# Recognition of a DjlA N-terminal domain-containing protein by a minibinder

The target is the co-chaperone DjlA N-terminal domain-containing protein from Planctomycetia.

Target sequence: MSKDAFSERGQALEDEFFRRVDKRLLAELKAKDALQSDRKQLQEATGITNPDLLDELLAAGASAESIAAISLVPLVLVAWADGNVAPEERSPIIEAAKEKGITSDSPAAALLEQWLSVKPSRKLITTWQHYIAAVMDQMSVETQAALRSDLIGRAQAVANAAGGVLGFGKVSADEKRVLNELEQTLAR

Starting binder: SEEERNERIRMRVLKTKSDLHIADVVFIFLGSGKLSPLEKEARKEIEEAQKEIKELYSKVREGKAEEITEEEVEELEKKVERIKELLEKIIASR

Modelled complex:
Amino acid sequence: MSKDAFSERGQALEDEFFRRVDKRLLAELKAKDALQSDRKQLQEATGITNPDLLDELLAAGASAESIAAISLVPLVLVAWADGNVAPEERSPIIEAAKEKGITSDSPAAALLEQWLSVKPSRKLITTWQHYIAAVMDQMSVETQAALRSDLIGRAQAVANAAGGVLGFGKVSADEKRVLNELEQTLAR
Amino acid sequence: SEEERNERIRMRVLKTKSDLHIADVVFIFLGSGKLSPLEKEARKEIEEAQKEIKELYSKVREGKAEEITEEEVEELEKKVERIKELLEKIIASR
Repeated sequence: MSKDAFSERGQALEDEFFRRVDKRLLAELKAKDALQSDRKQLQEATGITNPDLLDELLAAGASAESIAAISLVPLVLVAWADGNVAPEERSPIIEAAKEKGITSDSPAAALLEQWLSVKPSRKLITTWQHYIAAVMDQMSVETQAALRSDLIGRAQAVANAAGGVLGFGKVSADEKRVLNELEQTLAR
Repeated sequence: SEEERNERIRMRVLKTKSDLHIADVVFIFLGSGKLSPLEKEARKEIEEAQKEIKELYSKVREGKAEEITEEEVEELEKKVERIKELLEKIIASR
């Protein structure tokens, strides 16, 4: 063997460096593949093909497993209308979600609880508006008409049913303002 | 061909999955309070279909559409169509 010991140590250090670089690159490729897989699964779960909307949903924390939580964003917005979410407001919303099939140990319930714990950015409102428009485009004309004509009434009814507590007759002025903004956006 | 059959099965599973999602969204928006008996039935059917579609979708994702029978897909498609019918009845009953 004509290689000296110093040359062999130099080669071993170089080999270790490339092994570390390869491991980092593999991790980055795996992370990119996971994001693309999440986007594909969300598209397949929802029928939404718009890549910008899929990315908006992912940025909001949604996934194929948690996407049902997006449907309850109006309740989250109403709950935050006064600037905070009291425990008395949180529990009824979680219970309403359970009655609609979002079980407490599901990823959708976890996402909903996250939004009720830390005020979401206003971008969540825009994301929800884009989402519901895209989903409604996939409904029959009859179903779209039924839901569009009742959407604000349904949002108010969902907010009231969020705990039965709201049903004691009190939708605050702040909550009404939020609901009116949602109505104006969806009516366009 | 077997390839054409498997692609047809894959597309049917994906369409059924998205149809079920739309049905779930409609259900979420239908009511404000305690579920009527018809709404409880719809929730139960949706939950069962979601469990079943998860199994078929897993096979689709793994490239195993050949392991899915026509009967399995057809049965789930009929279940989702029944869910849509339940939702129409709920809408009409208002």

All structures and effects on binding described here are computed predictions, not laboratory measurements.

## The binder's first helix and its flanks

L14Y likely makes the binder neither tighter nor looser than the starting design, which remains the reference. Binder Leu14, on helix 1, rests against target Glu44, and tyrosine keeps that contact while adding a hydrogen bond. The new bond may offer little over the bonds both groups could make with water.

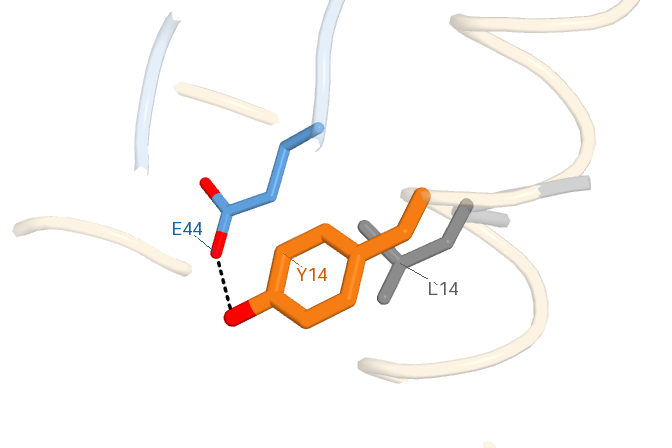
L14Y beside target Glu44, with the old side chain in gray, the new one in orange and the target in blue. In every panel, a dashed line is a polar contact in that particular model; a bond that most other predictions lack is treated as absent in the text.

Predicted binding after I28E/L30Q/R61F is much weaker. In the reference, binder Ile28 lies against target Ser71, Leu30 grazes the target, and Arg61 on helix 2 hydrogen-bonds to target Ser37 and Gln41. The mutant cannot be placed reliably, so its contacts are unknown. Either the added polarity on helix 1 or the removal of arginine could be responsible.

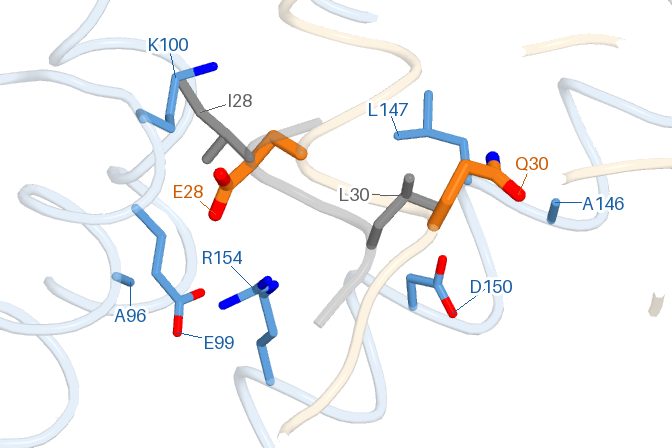
I28E and L30Q near target Lys100, Leu147 and Arg154.

L30Q/L35H/R61N is flagged as probably far looser than the reference. No dependable bound arrangement emerges. Binder Leu30 and the loop residue Leu35 originally only brush the target, the latter at Glu99 and Lys100. This mutant shares both L30Q and the loss of binder Arg61 with the previous one, so the two effects remain entangled.

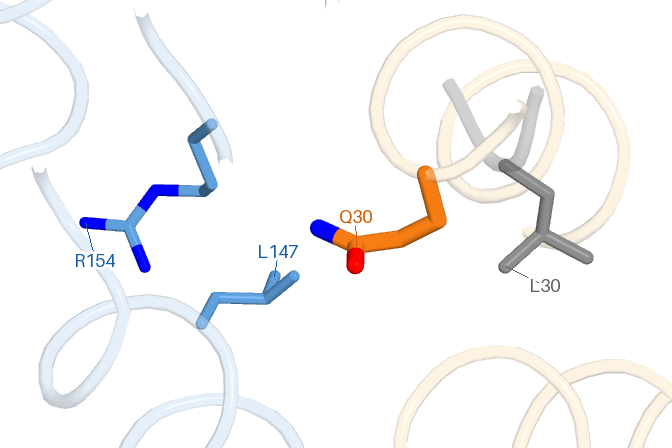
L30Q beside target Leu147 and Arg154.

F27E/F29S/Y57M is predicted to render the binder much less potent at binding the target. Binder Glu27 gains a salt bridge with target Lys100, but Ser29 gives up phenylalanine's packing against target Ile132 and Leu151, and Met57 loses tyrosine's hydrogen bond to target Glu44. A plausible reading is that a new charge pair cannot repay the loss of hydrophobic contact, although no replacement is tested alone.

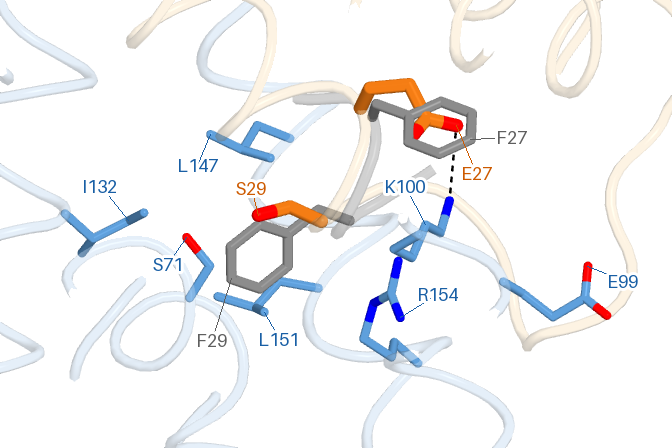
F29S and F27E among target residues including Lys100, Ile132 and Leu151.

H21N/R61K likely makes the binder far looser than the reference. Binder His21, on helix 1, fits against target Ala45, Thr46 and Ile67 and hydrogen-bonds to Tyr131. The shorter asparagine may be unable to fill both roles. With no trustworthy model of the mutant complex, however, a contribution from R61K cannot be excluded.

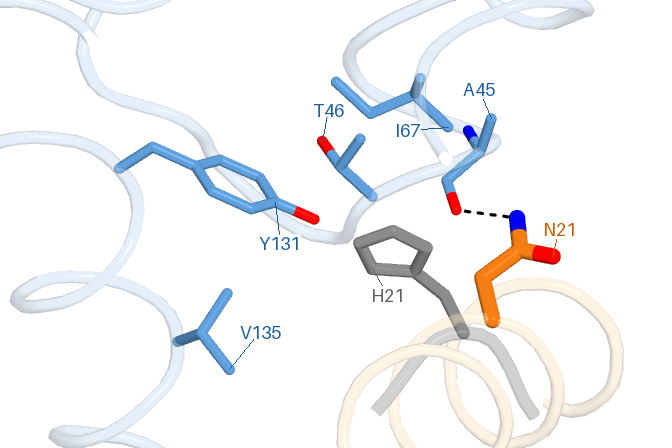
H21N amid target Ala45, Thr46, Ile67, Tyr131 and Val135.

## Around target Lys100 and Trp128

Binding after L14Y/D24L/R43L is predicted to be much stronger, and this mutant becomes the reference. Binder Leu43, on helix 2, packs against target Glu99, whose backbone the arginine had hydrogen-bonded. Binder Leu24, like the aspartate before it, only skims target Ala68 and Lys100, while Tyr14 again bonds to target Glu44.

Since L14Y alone has no evident effect, the gain probably involves one or both new leucines. The contacts explain little of its size, but removing charged groups may lower the cost of shedding water at this edge.

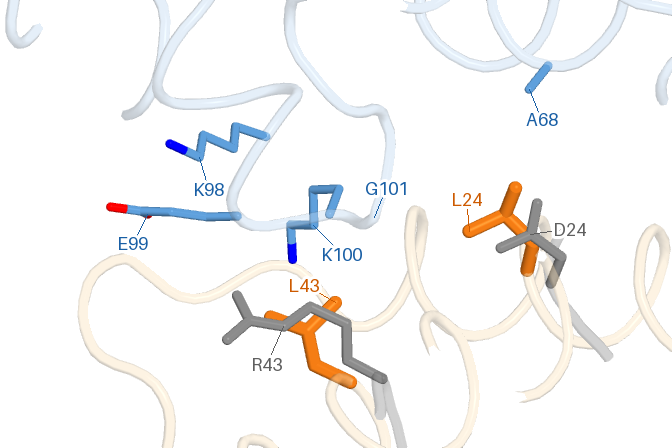
R43L and D24L near target Ala68, Glu99, Lys100 and Gly101.

F29Y registers as probably tighter than the reference and is carried forward. Binder Phe29, near the end of helix 1, sits against target Trp128, Ile132 and Arg154. Tyrosine's hydroxyl adds hydrogen bonds to target Trp128 and the backbone of Ser71, and the side chain now also meets target Leu147 and Leu151. As the only replacement, it earns the credit. The pocket seems to suit a nonpolar ring whose tip can satisfy polar groups in the lining.

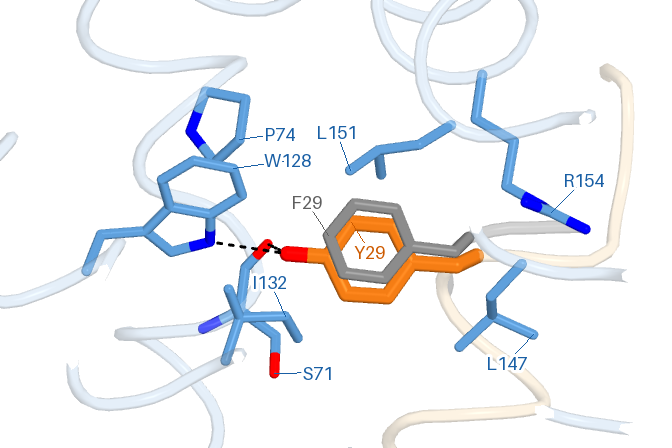
F29Y with target Ser71, Trp128, Ile132, Leu147, Leu151 and Arg154.

Y14L/L30I/G31P leaves the binder neither more nor less potent in predicted binding, so the reference stands. Binder Leu14 gives up the hydrogen bond to target Glu44, which gains a salt bridge with binder Arg10. Binder Ile30 retains contact with target Leu147, and Pro31 in the loop, like glycine, scarcely reaches target Lys100. The result again suggests that Tyr14 is dispensable.

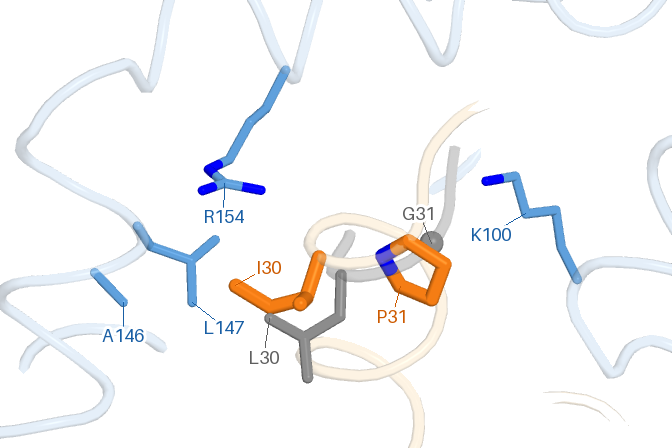
L30I and G31P near target Lys100, Ala146, Leu147 and Arg154.

S18V/Y29F/I53V likely yields a looser binder than the reference. Restoring binder Phe29 removes the hydrogen bonds to target Ser71 and Trp128. Binder Val18 keeps serine's contact with target Thr46 and adds Gly47, while binder position 53 has no lasting contact before or after. The missing hydroxyl is the simplest explanation, given its effect in isolation.

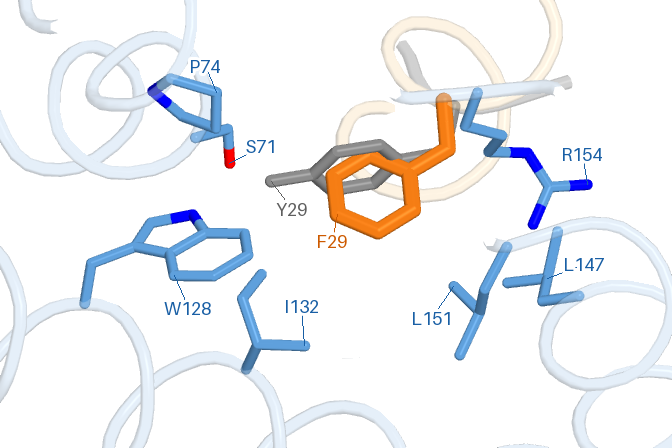
Y29F with target Ser71, Trp128, Ile132 and Arg154.

## The polar rim and the end of helix 1

Computed binding after Y57K is about the same, and the reference is retained. On binder helix 2, tyrosine's packing and hydrogen bond with target Glu44 give way to a salt bridge between lysine and target Glu65. This acidic rim offers alternative partners, and the exchange appears roughly even.

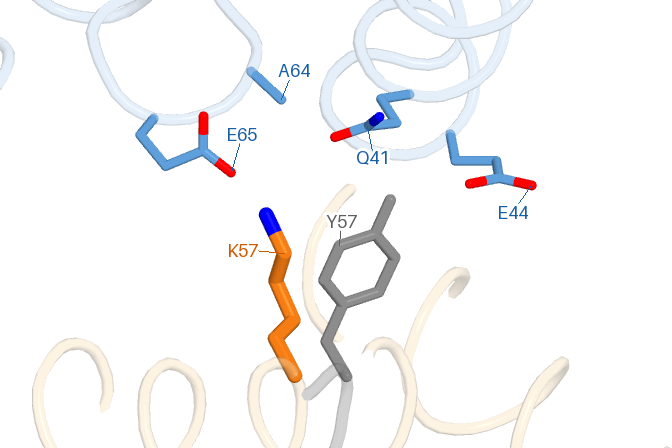
Y57K beside target Gln41, Glu44, Ala64 and Glu65.

Y14K/Y29L is flagged as probably much looser than the reference. Binder Leu29 retains packing only with target Leu147, losing tyrosine's hydrogen bonds and most of its reach. Binder Lys14 forms a salt bridge with target Glu44 but approaches the like charge of target Lys40. An underfilled pocket is the likelier cause, though repulsion may add to it.

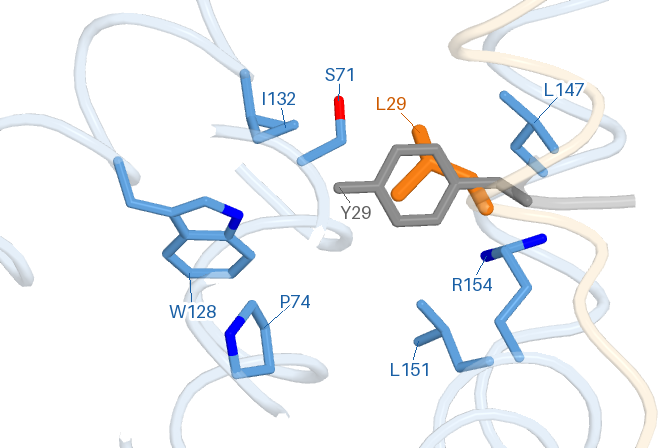
Y29L among target Ser71, Trp128, Ile132 and Leu147.

F27E/R61H/I91L is expected to render the binder neither more nor less potent, and is not kept. Binder Glu27 loses phenylalanine's contact with target Lys100. His61 preserves arginine's packing against target Gln41 and bonds to Glu44, while Leu91 on binder helix 3 meets target Thr143 and Ala146 as isoleucine does. Tolerance of F27E here points toward F29S or Y57M as the problem in the earlier F27E/F29S/Y57M mutant.

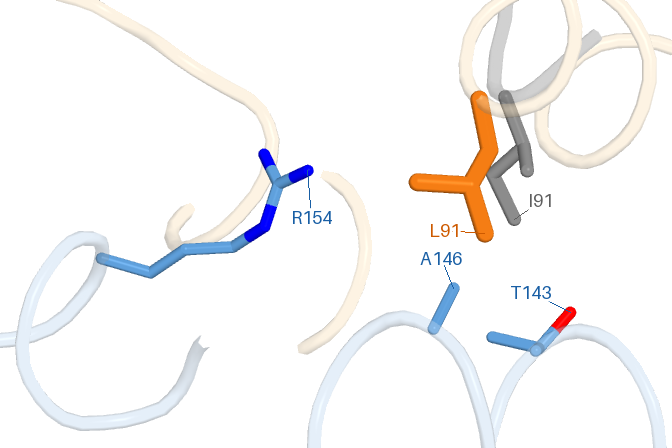
I91L near target Thr143, Ala146 and Arg154.

I28N/L30D/R94Y likely makes the binder far looser than the reference. The original residues engage target Ser71 (from Ile28), Leu147 and Arg154 (from Leu30), and Asp150 (through a salt bridge from Arg94). The mutant's placement is uncertain. Polar side chains may suit the nonpolar packing roles poorly, but losing the terminal arginine could also matter.

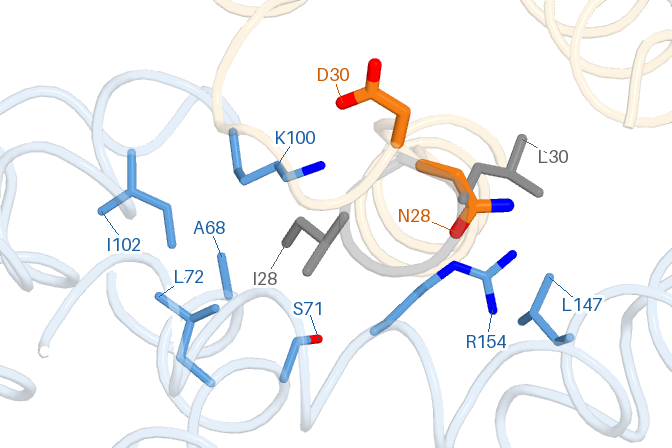
I28N and L30D, laid onto the reference pose, near target Ser71, Leu147 and Arg154.

Modelled binding after S18T/I28Y is weaker. Both new residues nevertheless gain contacts: binder Thr18 hydrogen-bonds to the target backbone at Glu44 and Gly47, and Tyr28 extends beyond target Ser71 to Ala68, Lys100 and Ile102. Meanwhile binder Tyr29 loses its hold on target Arg154, and binder Ile22 leaves target Val135. The added bulk may shift the helix at the expense of existing interactions.

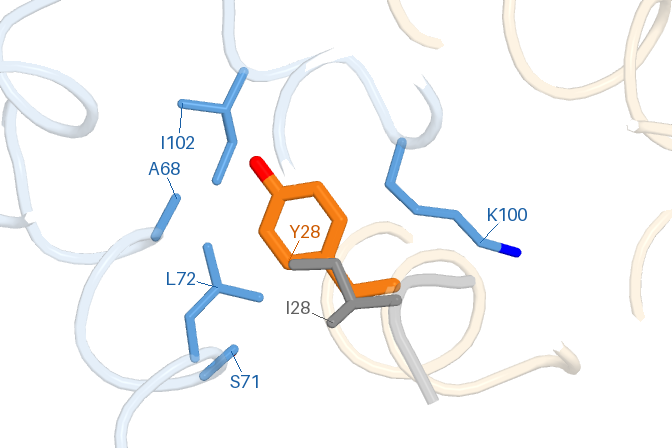
I28Y beside target Ala68, Ser71, Lys100 and Ile102.

## Helix 2 and the face of helix 1

Y57W/R61K registers as probably tighter than the reference and takes its place. Where binder Tyr57 engages target Glu44, Trp57 spreads over target Gln41, Ala45, Ala64 and Glu65, hydrogen-bonding to the last. Binder Lys61 keeps the contact with target Gln41 and adds a salt bridge to Glu65. Binder Lys17 also gains a bond to the backbone of target Ala64. A broad ring beside a positive charge seems to suit this patch of small and acidic residues, although their shares cannot be separated.

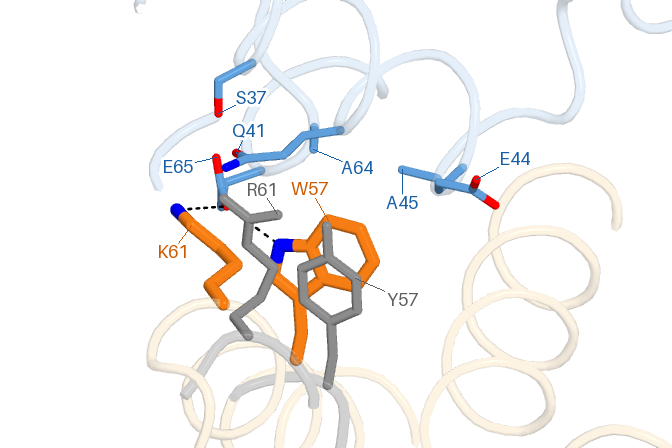
Y57W and R61K with target Gln41, Glu44, Ala45, Ala64 and Glu65.

S18I/K61T is predicted to render the binder less potent at binding the target. Binder Ile18 settles against target Thr46 and Gly47, which serine only grazes, but Thr61 loses lysine's contacts with target Gln41 and Glu65. Binder Lys17 also disengages from target Ala45 and Ala64. The new packing apparently fails to offset these losses.

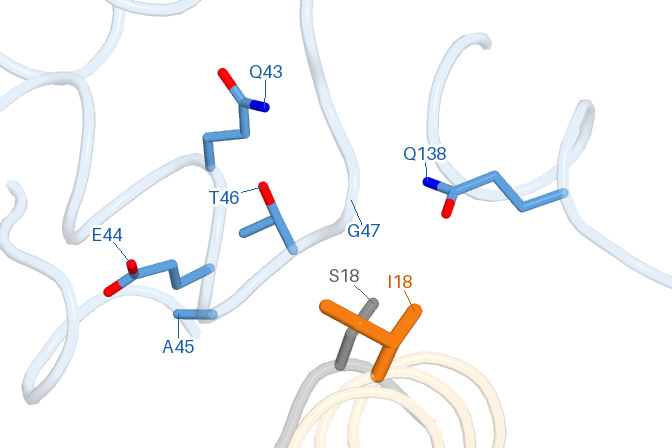
S18I near target Glu44, Thr46, Gly47 and Gln138.

Y14K/H21V/I28W likely produces a far looser binder than the reference. No reliable binding geometry is found. Valine cannot reproduce the hydrogen bond from binder His21 to target Tyr131, and tryptophan may crowd the space that binder Ile28 occupies beside target Ser71 and Lys100. The change at binder position 14, next to target Glu44, further confounds attribution.

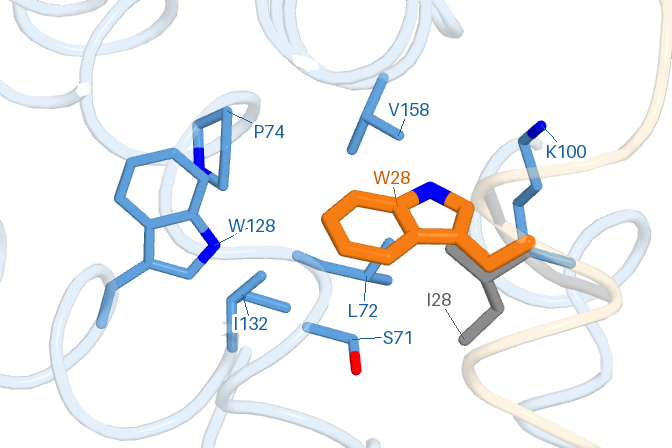
I28W, laid onto the reference pose, among target Ser71, Leu72, Pro74, Lys100 and Trp128.

Predicted binding after V26F/Y29K/W57H is much weaker. The mutant complex is too uncertain for its contacts to be read. In the reference arrangement, binder Lys29 would bring a charge into a largely nonpolar pocket beside target Arg154. Phe26 might crowd target Met139 and Thr143, where valine fits, and His57 would cover less of the rim than tryptophan.

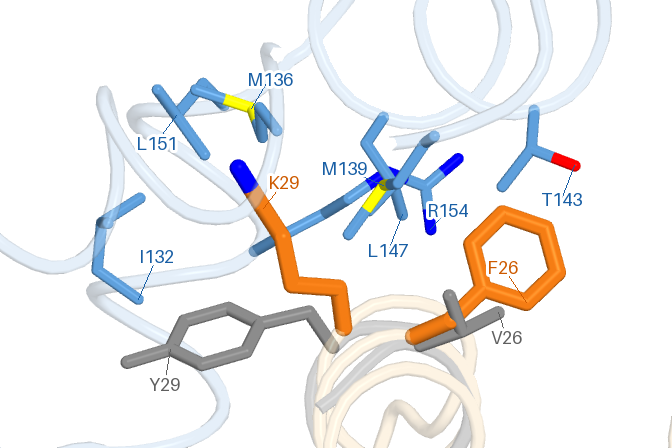
Y29K and V26F, laid onto the reference pose, near target Ile132, Met139, Thr143 and Arg154.

## The interface as a whole

The best design carries L14Y/D24L/F29Y/R43L/Y57W/R61K. It is predicted to bind far more strongly than the starting binder, and its interface is modelled with confidence.

Final binder: SEEERNERIRMRVYKTKSDLHIALVVFIYLGSGKLSPLEKEALKEIEEAQKEIKELWSKVKEGKAEEITEEEVEELEKKVERIKELLEKIIASR

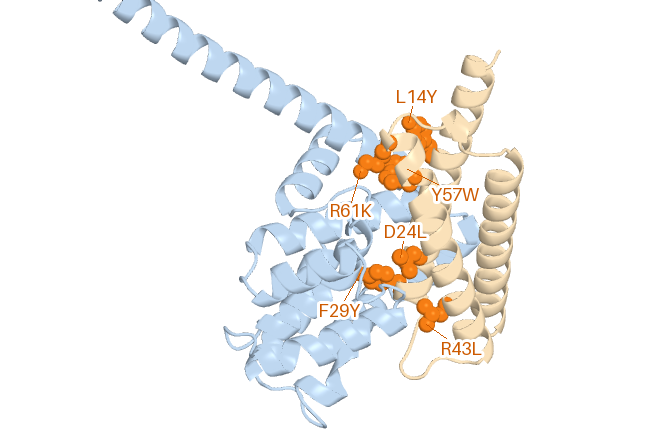
The final complex, with the target in pale blue, the binder in pale orange and the side chains that differ from the start as orange spheres.

The predictions most clearly favor tyrosine at binder position 29, with its ring against target Ile132 and Leu147 and its hydroxyl paired with Trp128 and the Ser71 backbone. Phenylalanine serves less well, and mutants containing serine, leucine or lysine there all fare much worse.

Along the same binder helix, they favor keeping His21 against target Tyr131 and medium-sized aliphatic residues at positions 28 and 30. Replacing His21, making 28 or 30 polar, or placing an aromatic ring at 28 is best avoided, though this evidence comes entirely from combined replacements.

At the edges, the predictions favor the leucine pair over the original charged residues at binder positions 24 and 43, and Trp57 together with Lys61 facing target Glu65. Binder positions 14, 27 and 91 tolerate some variation. Extra peripheral contacts often bring no predicted gain, so the priority is to preserve the fit of helix 1 and its tyrosine anchor.